Designing an antibody against a T9SS type A sorting domain

The site on this T9SS type A sorting domain-containing protein from Hymenobacter cellulosilyticus poses a mixed chemical problem. Its strands present backbone groups that need hydrogen-bond partners, along with greasy leucines and positively charged arginines. A binder has to cover the nonpolar surface without leaving polar groups stranded.

Target sequence: MGRFTLHLADAAPRTGLRLSLLDATGRTVYAQALAPTSTQVPVVVGPQPAGLYLLRLEGPNGFLATQRLVLQ

Starting antibody variable domains: VH: EVQLVESGGGLVQPGGSLRLSCVASGFTFSSYAMNWVRQAPGKGLEWLSYIRSDGSTIYYADSVKGRFTISRDNAKNSMYLQMNSLRAEDTAVYYCVRGPADGGTVEIGDGSLSWGQGTLVTVSS VL: DIVMTQSPLSLPVTPGEPASISCRSSQSLQMFGENLLDWYLQKPGQSPQLLIYLASRRASGVPDRFSGSGSGTDFTLKISRVEAEDVGVYYCMQDIKHITFGQGTRLEIK

Predicted structure:
């Protein structure tokens, strides 16, 4: 299904955020600019092969957060 | 704040059994795979077992395969390790360790493993 | 399994001097366009705590005297000036497959 809710840390920036999903080869298979008003951000990445992925959240001033994600 | 609390350790004779528990809080437990890791006194860290968030995929280290069984109960935010046929070399501090997310609510940070404080298992005559 | 090999295993250091720890993996740790190598510090009586992730990024609250480098199969952790609070066992770790750790490097003040 490729659906999940992203929970942002309270300290995360609220502007200039870009979420991406990378496959094992480093190919970006999904990307979205975020301007969240809440710490809970629904995300729909669409159909992707089952496997391990990296969520990457980038922001201003070198902000980087990541999370490994298994899609089914 | 993510917290993992192990319990169930103790002194047991060789050939005996113990069941360890890990209670999770501060995150959506049902969204995450989980691991058991142990450390014998004065030794390094050894991964033991992995369980997927829904319990559908389980792996074991060769050193414990056939003797240890990992399980989880997402309604109780808990993971378990049933340890049978215990041996002296199983003496260690046992840690529960959070693994990758696979749906539901996903926390995003530095991607680090979250560790419990450990529970001591001593296998001795 | 991915075997992680650290050197040295024992590292006595004079306070104020630099320290360097090597970690080699039996397979490349490159995935997602990153190097998936983490460094942990286990202080006496404590659980392991993250020090460096993605080979080179410091975890929150980690002093800038700690730095990580390397790629593929060859990685290094450096401490520019060792302090008394840095005592403990340092582990490199990968979790591309099931988690595996290096043997640990015990850093001690001499």
């Amino acid at each position: 299904m490729g659906r999940f809710t992203l929970h942002l840390a309270d300290a995360a920036p609220r502007t200039g955020l870009r979420l991406s999903l990378l496959d094992a080869t480093g190919r970006t298979v999904y990307a979205q600019a975020l301007a969240p008003t809440s710490t809970q951000v629904p995300v729909v990445v669409g159909p992707q092969p089952a496997g391990l992925y990296l969520l990457r959240l980038e922001g201003p001033n070198g902000f980087l957060a990541t999370q490994r994600l298994v899609l089914q | 704040e993510v917290q993992l609390v192990e319990s169930g350790g103790g002194l047991v004779q060789p050939g005996g059994s113990l069941r360890l528990s890990c209670v999770a809080s501060g995150f959506t437990f049902s969204s995450y795979a989980m691991n058991w890791v142990r450390q014998a006194p004065g030794k390094g860290l050894e991964w033991l077992s992995y369980i997927r968030s829904d319990g559908s995929t389980i792996y074991y280290a060769d050193s414990v395969k056939g003797r240890f069984t990992i399980s989880r109960d997402n309604a109780k935010n808990s993971m378990y390790l049933q340890m049978n046929s215990l041996r002296a070399e199983d003496t260690a501090v046992y840690y529960c360790v959070r693994g990758p997310a696979d749906g539901g609510t996903v926390e995003i940070g530095d991607g680090s493993l979250s560790w419990g404080q450990g529970t001591l298992v001593t296998v001795s005559s | 399994d991915i075997v992680m090999t650290q050197s040295p295993l024992s590292l006595p250091v004079t306070p104020g001097e630099p320290a360097s720890i090597s970690c080699r993996s039996s397979q490349s740790l490159q995935m997602f366009g990153e190097n998936l190598l983490d460094w942990y510090l286990q202080k006496p009586g404590q659980s392991p705590q993250l020090l460096i992730y993605l080979a080179s990024r410091r975890a929150s609250g980690v002093p800038d005297r700690f730095s990580g480098s390397g790629s593929g199969t060859d990685f290094t952790l450096k401490i520019s000036r060792v302090e008394a609070e840095d005592v403990g066992v340092y582990y490199c770790m990968q979790d591309i497959k099931h988690i595996t750790f290096g043997q640990g490097t015990r850093l001690e003040i001499k």

Numbering is sequential along each chain, with no antibody scheme applied. Every structure here, and every gain, loss or tie, is a computational estimate rather than a measurement.

At the start, the heavy-chain CDR-H3 loop hydrogen-bonds to the backbone of target Thr5, His7, Arg68 and Val70, while the light-chain CDR-L1 loop lies against the patch around target Ala24. This design is the first running best.

Trial 1. Heavy-chain aspartate 102 changes to isoleucine and light-chain phenylalanine 32 to leucine. Asp102, in CDR-H3, grazes target Leu69 and Val70. Phe32, in CDR-L1, rests on target Leu22, Asp23, Ala24, Leu52, Tyr53 and Leu54, and bonds backbone to backbone with Ala24. The variant is less likely to bind, by the model. No reliable pose emerges, so contacts cannot show which change is responsible.

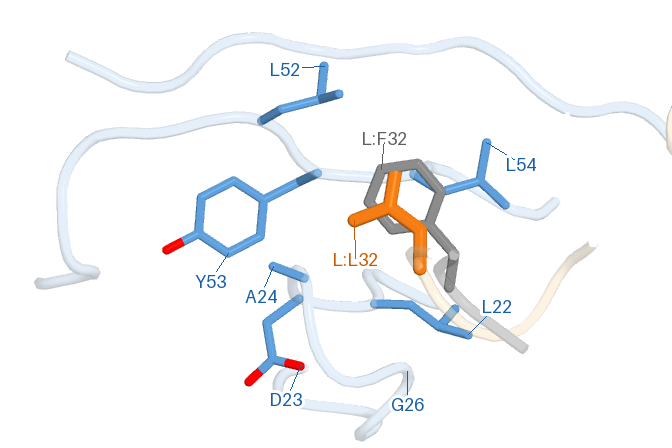
Light-chain phenylalanine 32 to leucine near target Leu22, Ala24 and Leu54, with the old side chain gray, the new one orange and target residues blue. Each close-up shows one of several predicted models, with close polar atoms joined by dashes; a bond that most other predictions lack is treated as absent in the text.

Trial 2. Heavy-chain tyrosine 32 changes to phenylalanine and heavy-chain glycine 109 to aspartate. Tyr32, in CDR-H1, brushes target Gln67, and Gly109, in CDR-H3, brushes target Ala65 and Thr66. Predicted binding stays about the same, and neither change is kept. The new ring settles against Gln67 and Asp109 forms a backbone hydrogen bond with Thr66, a reminder that added contacts need not add up to a gain.

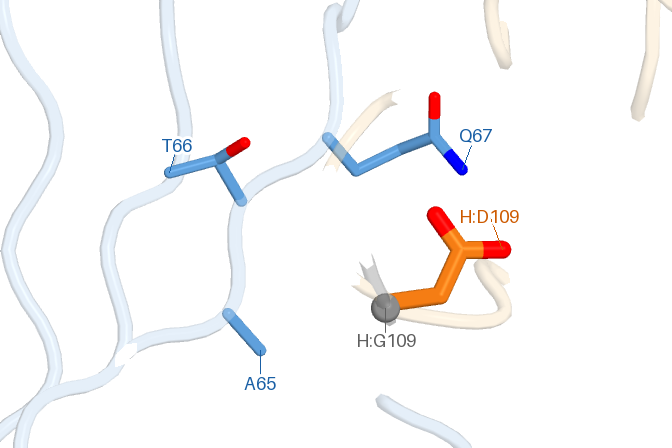
Heavy-chain glycine 109 to aspartate, with target Ala65, Thr66 and Gln67.

Trial 3. Light-chain phenylalanine 32 changes to leucine alone, replacing the ring on the patch around target Ala24. The variant is about as likely to bind, by the model, and the running best stands. Leucine loses target Leu22 but retains the remaining packing and the backbone bond, so a smaller nonpolar side chain seems sufficient. This points to heavy-chain Ile102, alone or in combination, as the trouble in trial 1.

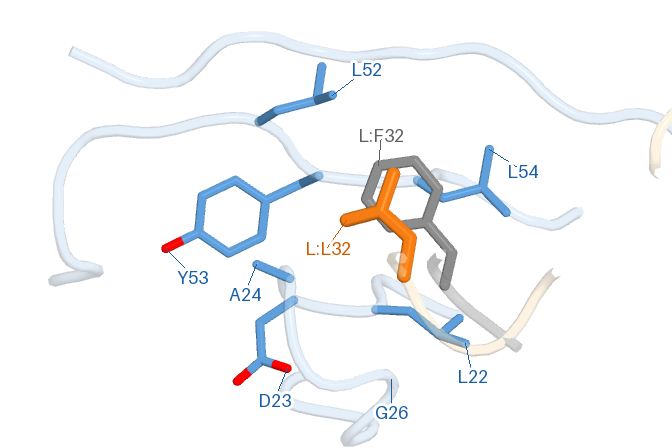
Light-chain phenylalanine 32 to leucine, with target Leu22, Ala24, Tyr53 and Leu54.

Trial 4. Heavy-chain threonine 105 changes to valine in CDR-H3, where the threonine only skims target Thr5, His7 and Gln40. The result is expected to be a stronger binder and becomes the running best. Valine skims the same residues, while heavy-chain Glu107 gains a hydrogen bond to the target Gln67 backbone and heavy-chain Ile108 loses its backbone bond with His7. These contacts do not explain the gain, though valine's preference for extended backbone may steady the loop.

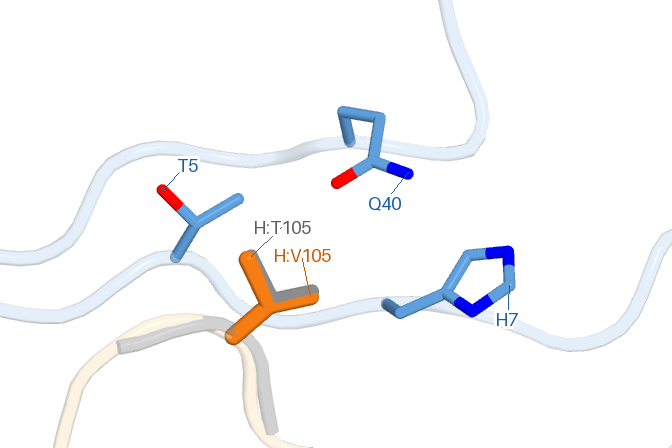
Heavy-chain threonine 105 to valine, with target Thr5, His7 and Gln40.

Trial 5. Heavy-chain tyrosine 32, lightly touching target Gln67, changes to lysine, and heavy-chain serine 112, a CDR-H3 residue against target Arg68, changes to arginine. A weaker binder is expected, and both are dropped. Neither new side chain holds a lasting contact, and heavy-chain Ala101 and Glu107 lose hydrogen bonds. Adding positive charge near Arg68 plausibly repels the target.

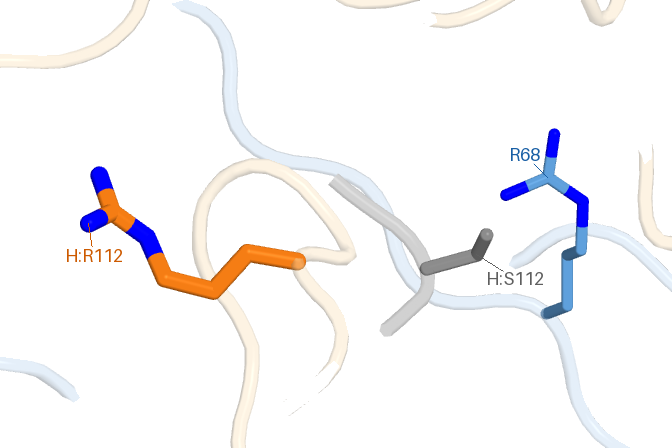
Heavy-chain serine 112 to arginine, with target Arg68.

Trial 6. Light-chain phenylalanine 32 changes to aspartate and light-chain tyrosine 53 to asparagine. Phe32 covers the leucine-rich patch, while Tyr53, in the framework, grazes target Leu64 and Thr66. By the model, this pair is less likely to bind, and it is discarded. Asp32 touches target Leu22 and Gly26 and hydrogen-bonds to Thr28, abandoning Ala24 and the Leu52 to Leu54 stretch. Asn53 makes only faint contact. A carboxylate probably suits the greasy patch poorly, though either change could contribute.

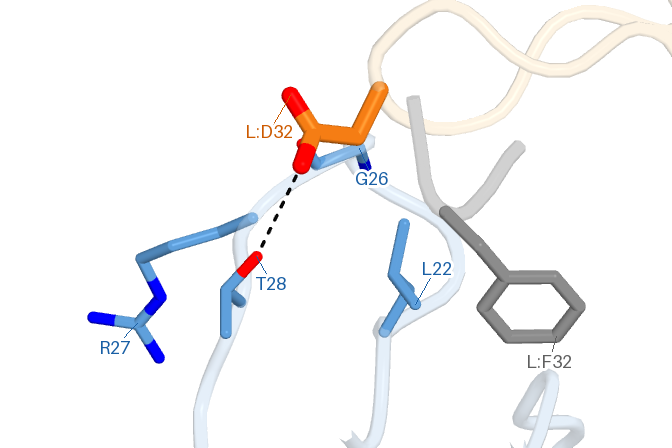
Light-chain phenylalanine 32 to aspartate, with the old binder laid onto the new pose, near target Leu22, Gly26, Arg27 and Thr28.

Trial 7. Heavy-chain glutamate 107 changes to aspartate and light-chain aspartate 95 to serine. Glu107 lies against target His7 and hydrogen-bonds to it and to the Gln67 backbone. Asp95, in CDR-L3, makes a salt bridge and a backbone hydrogen bond with target Arg68. The pair is expected to be a stronger binder, and both enter the running best. Asp107 keeps its hydrogen bonds, Ser95 keeps only the backbone one, and heavy-chain Ile108 regains its bond with His7. The shorter acid may fit the loop better, but credit cannot be divided. The salt bridge appears dispensable.

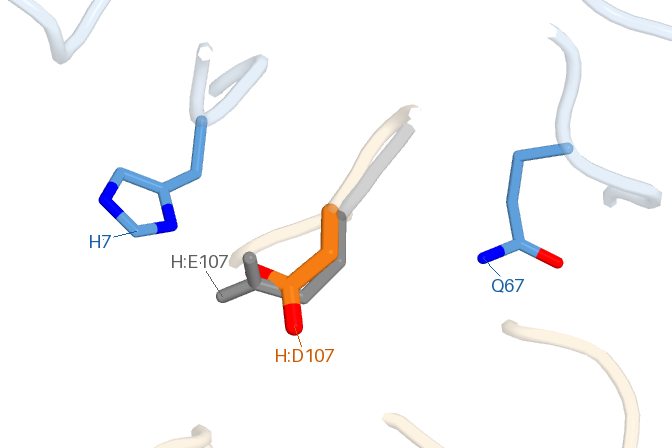
Heavy-chain glutamate 107 to aspartate, with target His7 and Gln67.

Trial 8. Heavy-chain glycine 104 changes to alanine and heavy-chain isoleucine 108 to valine. Gly104 pairs with the target Thr5 backbone. Ile108 bonds to the His7 backbone and nestles among target Leu6, Leu55, Leu57, Ala65 and Thr66. The variant is far less likely to bind, by the model, and is set aside. Ala104 keeps its bond, but Val108 packs only against Leu57, and heavy-chain Asp107 and Gly109 lose bonds to target Gln67 and Thr66. Valine probably underfills this nonpolar pocket, although alanine may also strain the loop.

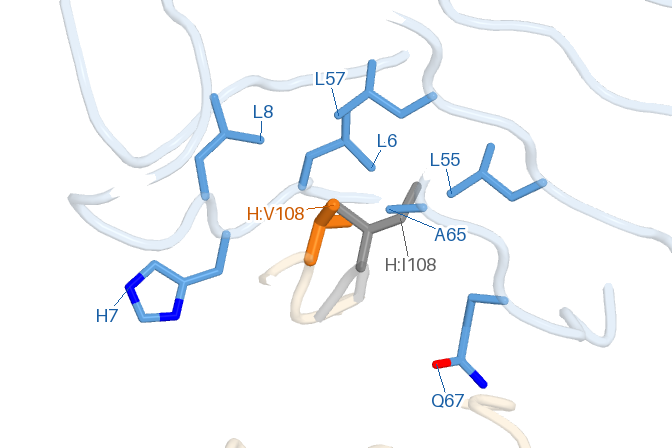
Heavy-chain isoleucine 108 to valine, with target Leu6, Leu55, Leu57 and Ala65.

Trial 9. Heavy-chain glycine 104, paired with target Thr5, changes to leucine, and light-chain arginine 57, resting on target Leu64 from CDR-L2, changes to histidine. The model expects a weaker binder, so neither stays. Both positions keep their contacts, but heavy-chain Gly109 loses its bond with target Thr66, as in trial 8. Position 104 may need glycine's backbone freedom, though neither trial isolates it.

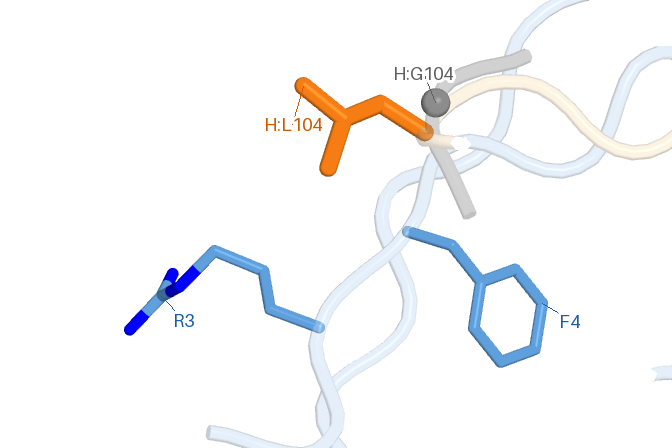
Heavy-chain glycine 104 to leucine, with target Arg3 and Phe4.

Trial 10. Heavy-chain alanine 101 changes to glutamate and light-chain phenylalanine 32 to isoleucine. Ala101 pairs with the backbone of target Arg68 and Val70, and Phe32 covers the Ala24 patch. Binding is much less likely, by the model, and the running best holds. The complex has no dependable pose to interpret. Since leucine is tolerated at 32, crowding by Glu101 is a reasonable suspect, but isoleucine branches differently and could also matter.

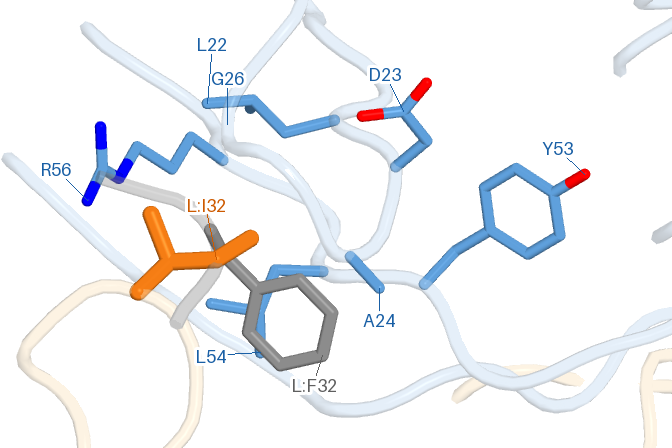
Light-chain phenylalanine 32 to isoleucine, with target Leu22, Ala24, Tyr53 and Leu54.

Trial 11. Heavy-chain arginine 52 changes to histidine and light-chain serine 95 to tryptophan. Arg52, in CDR-H2, touches and hydrogen-bonds to target Gln72, while Ser95 has its backbone bond with target Arg68. A stronger binder is expected, and both changes carry forward. His52 now leans on target Val70 and Trp95 on Arg68, trading hydrogen bonds for packing. Aromatic rings sit well against arginine's flat, charged end, which may help, though His52 could equally supply the gain.

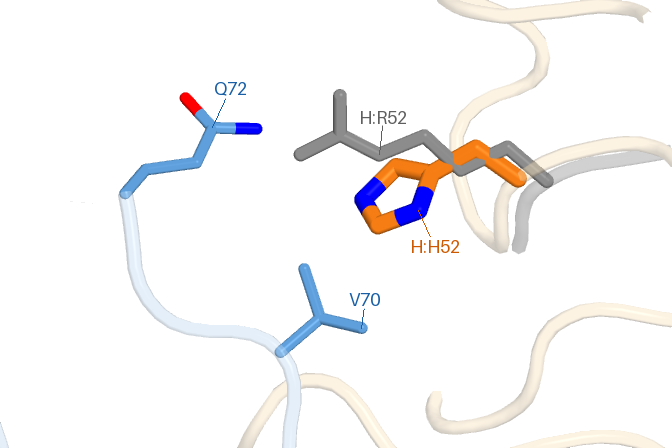
Heavy-chain arginine 52 to histidine, with target Val70 and Gln72.

Trial 12. Heavy-chain aspartate 107 changes to leucine and light-chain tryptophan 95 to threonine. Asp107 bonds to target His7 and Gln67, and Trp95 lies against target Arg68. This variant is expected to be a weaker binder and is not kept. Leu107 packs against target His7 and Ala9 without those hydrogen bonds, and Thr95 offers only a backbone bond to Arg68. Losing the polar link, the ring or both could account for the decline.

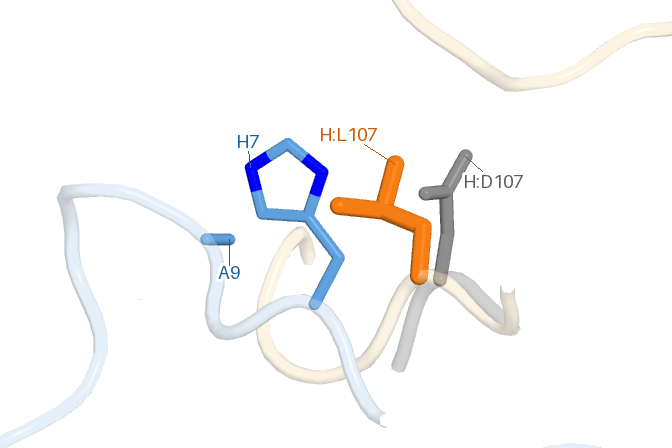
Heavy-chain aspartate 107 to leucine, with target His7 and Ala9.

Trial 13. Heavy-chain proline 100 changes to threonine and heavy-chain isoleucine 108 to leucine. Pro100 rests on target Arg68 and Val70, and Ile108 fills its pocket, now including target Leu8. The model expects a much weaker binder, and both are rejected. Contacts shift only modestly: Thr100 trades target Val70 for Leu69, and Leu108 trades Ala65 for Gln67. The cause may instead lie in loop shape, which proline's rigidity and isoleucine's branching both constrain.

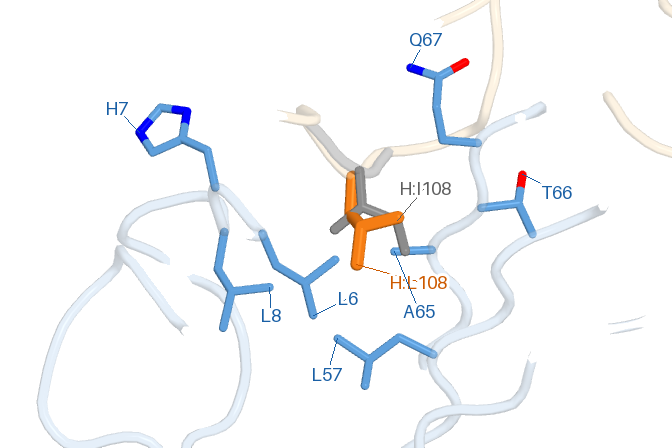
Heavy-chain isoleucine 108 to leucine, with target Leu6, Leu8, Leu57 and Gln67.

Trial 14. Light-chain glycine 33 changes to serine and light-chain leucine 36 to alanine. These CDR-L1 residues just reach target Gly26 and Arg68, respectively. The design is less likely to bind, by the model, and neither change is kept. Both positions drift out of contact, and light-chain Phe32 loses its hold on target Asp23 and Ala24, including the backbone bond. The loop seems to have shifted.

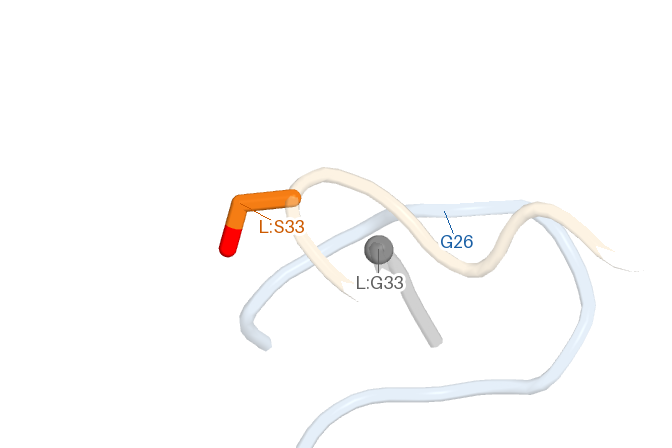
Light-chain glycine 33 to serine, with target Gly26.

Trial 15. Heavy-chain alanine 101, the backbone partner of target Arg68 and Val70, changes to phenylalanine. A far weaker binder is expected, so alanine stays. Phe101 keeps the backbone bonds and adds packing on target Phe4, Gln67 and Leu69, but heavy-chain His52 leaves Val70 and heavy-chain Ile108 leaves target Leu8. The bulky ring probably pushes the interface out of position, consistent with the suspicion about glutamate in trial 10.

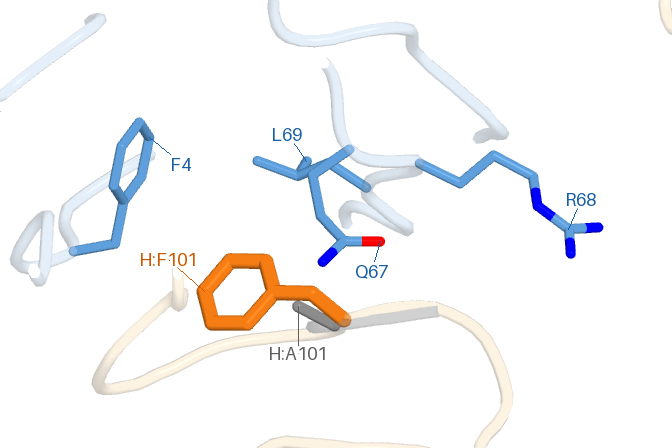
Heavy-chain alanine 101 to phenylalanine, with target Phe4, Gln67, Arg68 and Leu69.

Trial 16. Heavy-chain proline 100, on target Arg68 and Val70, changes to tyrosine, and heavy-chain isoleucine 108, among the target leucines, changes to asparagine. By the model, the result is far less likely to bind, and it is dropped. No trustworthy pose is found. A polar amide should be costly in a greasy pocket, and tyrosine removes proline's constraint, so either could be responsible.

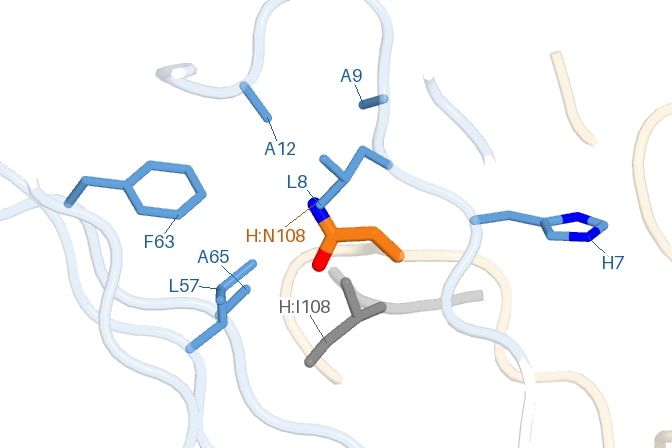
Heavy-chain isoleucine 108 to asparagine, with target His7, Leu8, Leu57 and Ala65.

Trial 17. Light-chain glycine 33, at the fringe beside target Gly26, changes to serine alone. Expected binding is essentially unchanged, and the running best stands. Ser33 merely brushes target Thr25 and Gly26. The decline in trial 14 therefore points to light-chain Ala36, alone or with the serine, suggesting that Leu36 supports its loop.

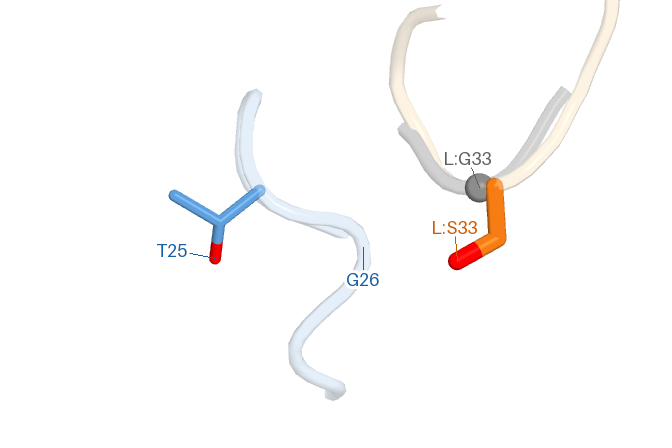
Light-chain glycine 33 to serine, with target Thr25 and Gly26.

The overall best comes from trial 11, carrying heavy-chain His52, Val105 and Asp107 and light-chain Trp95. It is expected to be a much stronger binder than the start, and its modelled interface is confident.

Final design: VH: EVQLVESGGGLVQPGGSLRLSCVASGFTFSSYAMNWVRQAPGKGLEWLSYIHSDGSTIYYADSVKGRFTISRDNAKNSMYLQMNSLRAEDTAVYYCVRGPADGGVVDIGDGSLSWGQGTLVTVSS VL: DIVMTQSPLSLPVTPGEPASISCRSSQSLQMFGENLLDWYLQKPGQSPQLLIYLASRRASGVPDRFSGSGSGTDFTLKISRVEAEDVGVYYCMQWIKHITFGQGTRLEIK

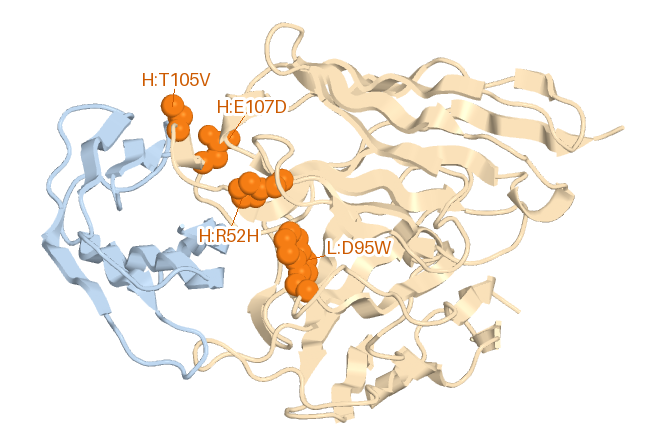
The final complex, with the target pale blue, the binder pale orange and side chains that differ from the start as orange spheres.

For this target, the predictions favor a CDR-H3 whose backbone pairs with the strands through heavy-chain Ala101, Gly104, Val106, Ile108 and Gly109. On that chain they favor a small side chain at 101 and valine at 105, each supported by a single-change trial. Paired trials suggest rigid proline at 100, glycine at 104, a short acid at 107 facing target His7, isoleucine at 108 in the leucine pocket, and histidine at 52 against target Val70.

On the light chain, they favor phenylalanine or leucine at 32 over the Ala24 patch, a supporting leucine at 36 and a ring at 95 against target Arg68. Light-chain Glu34 makes a salt bridge with target Arg56, but its importance is untested. The predictions argue against bulk at heavy-chain 101 and, less directly, against isoleucine at heavy-chain 102, charged or polar groups on the greasy surfaces, and added positive charge near Arg68.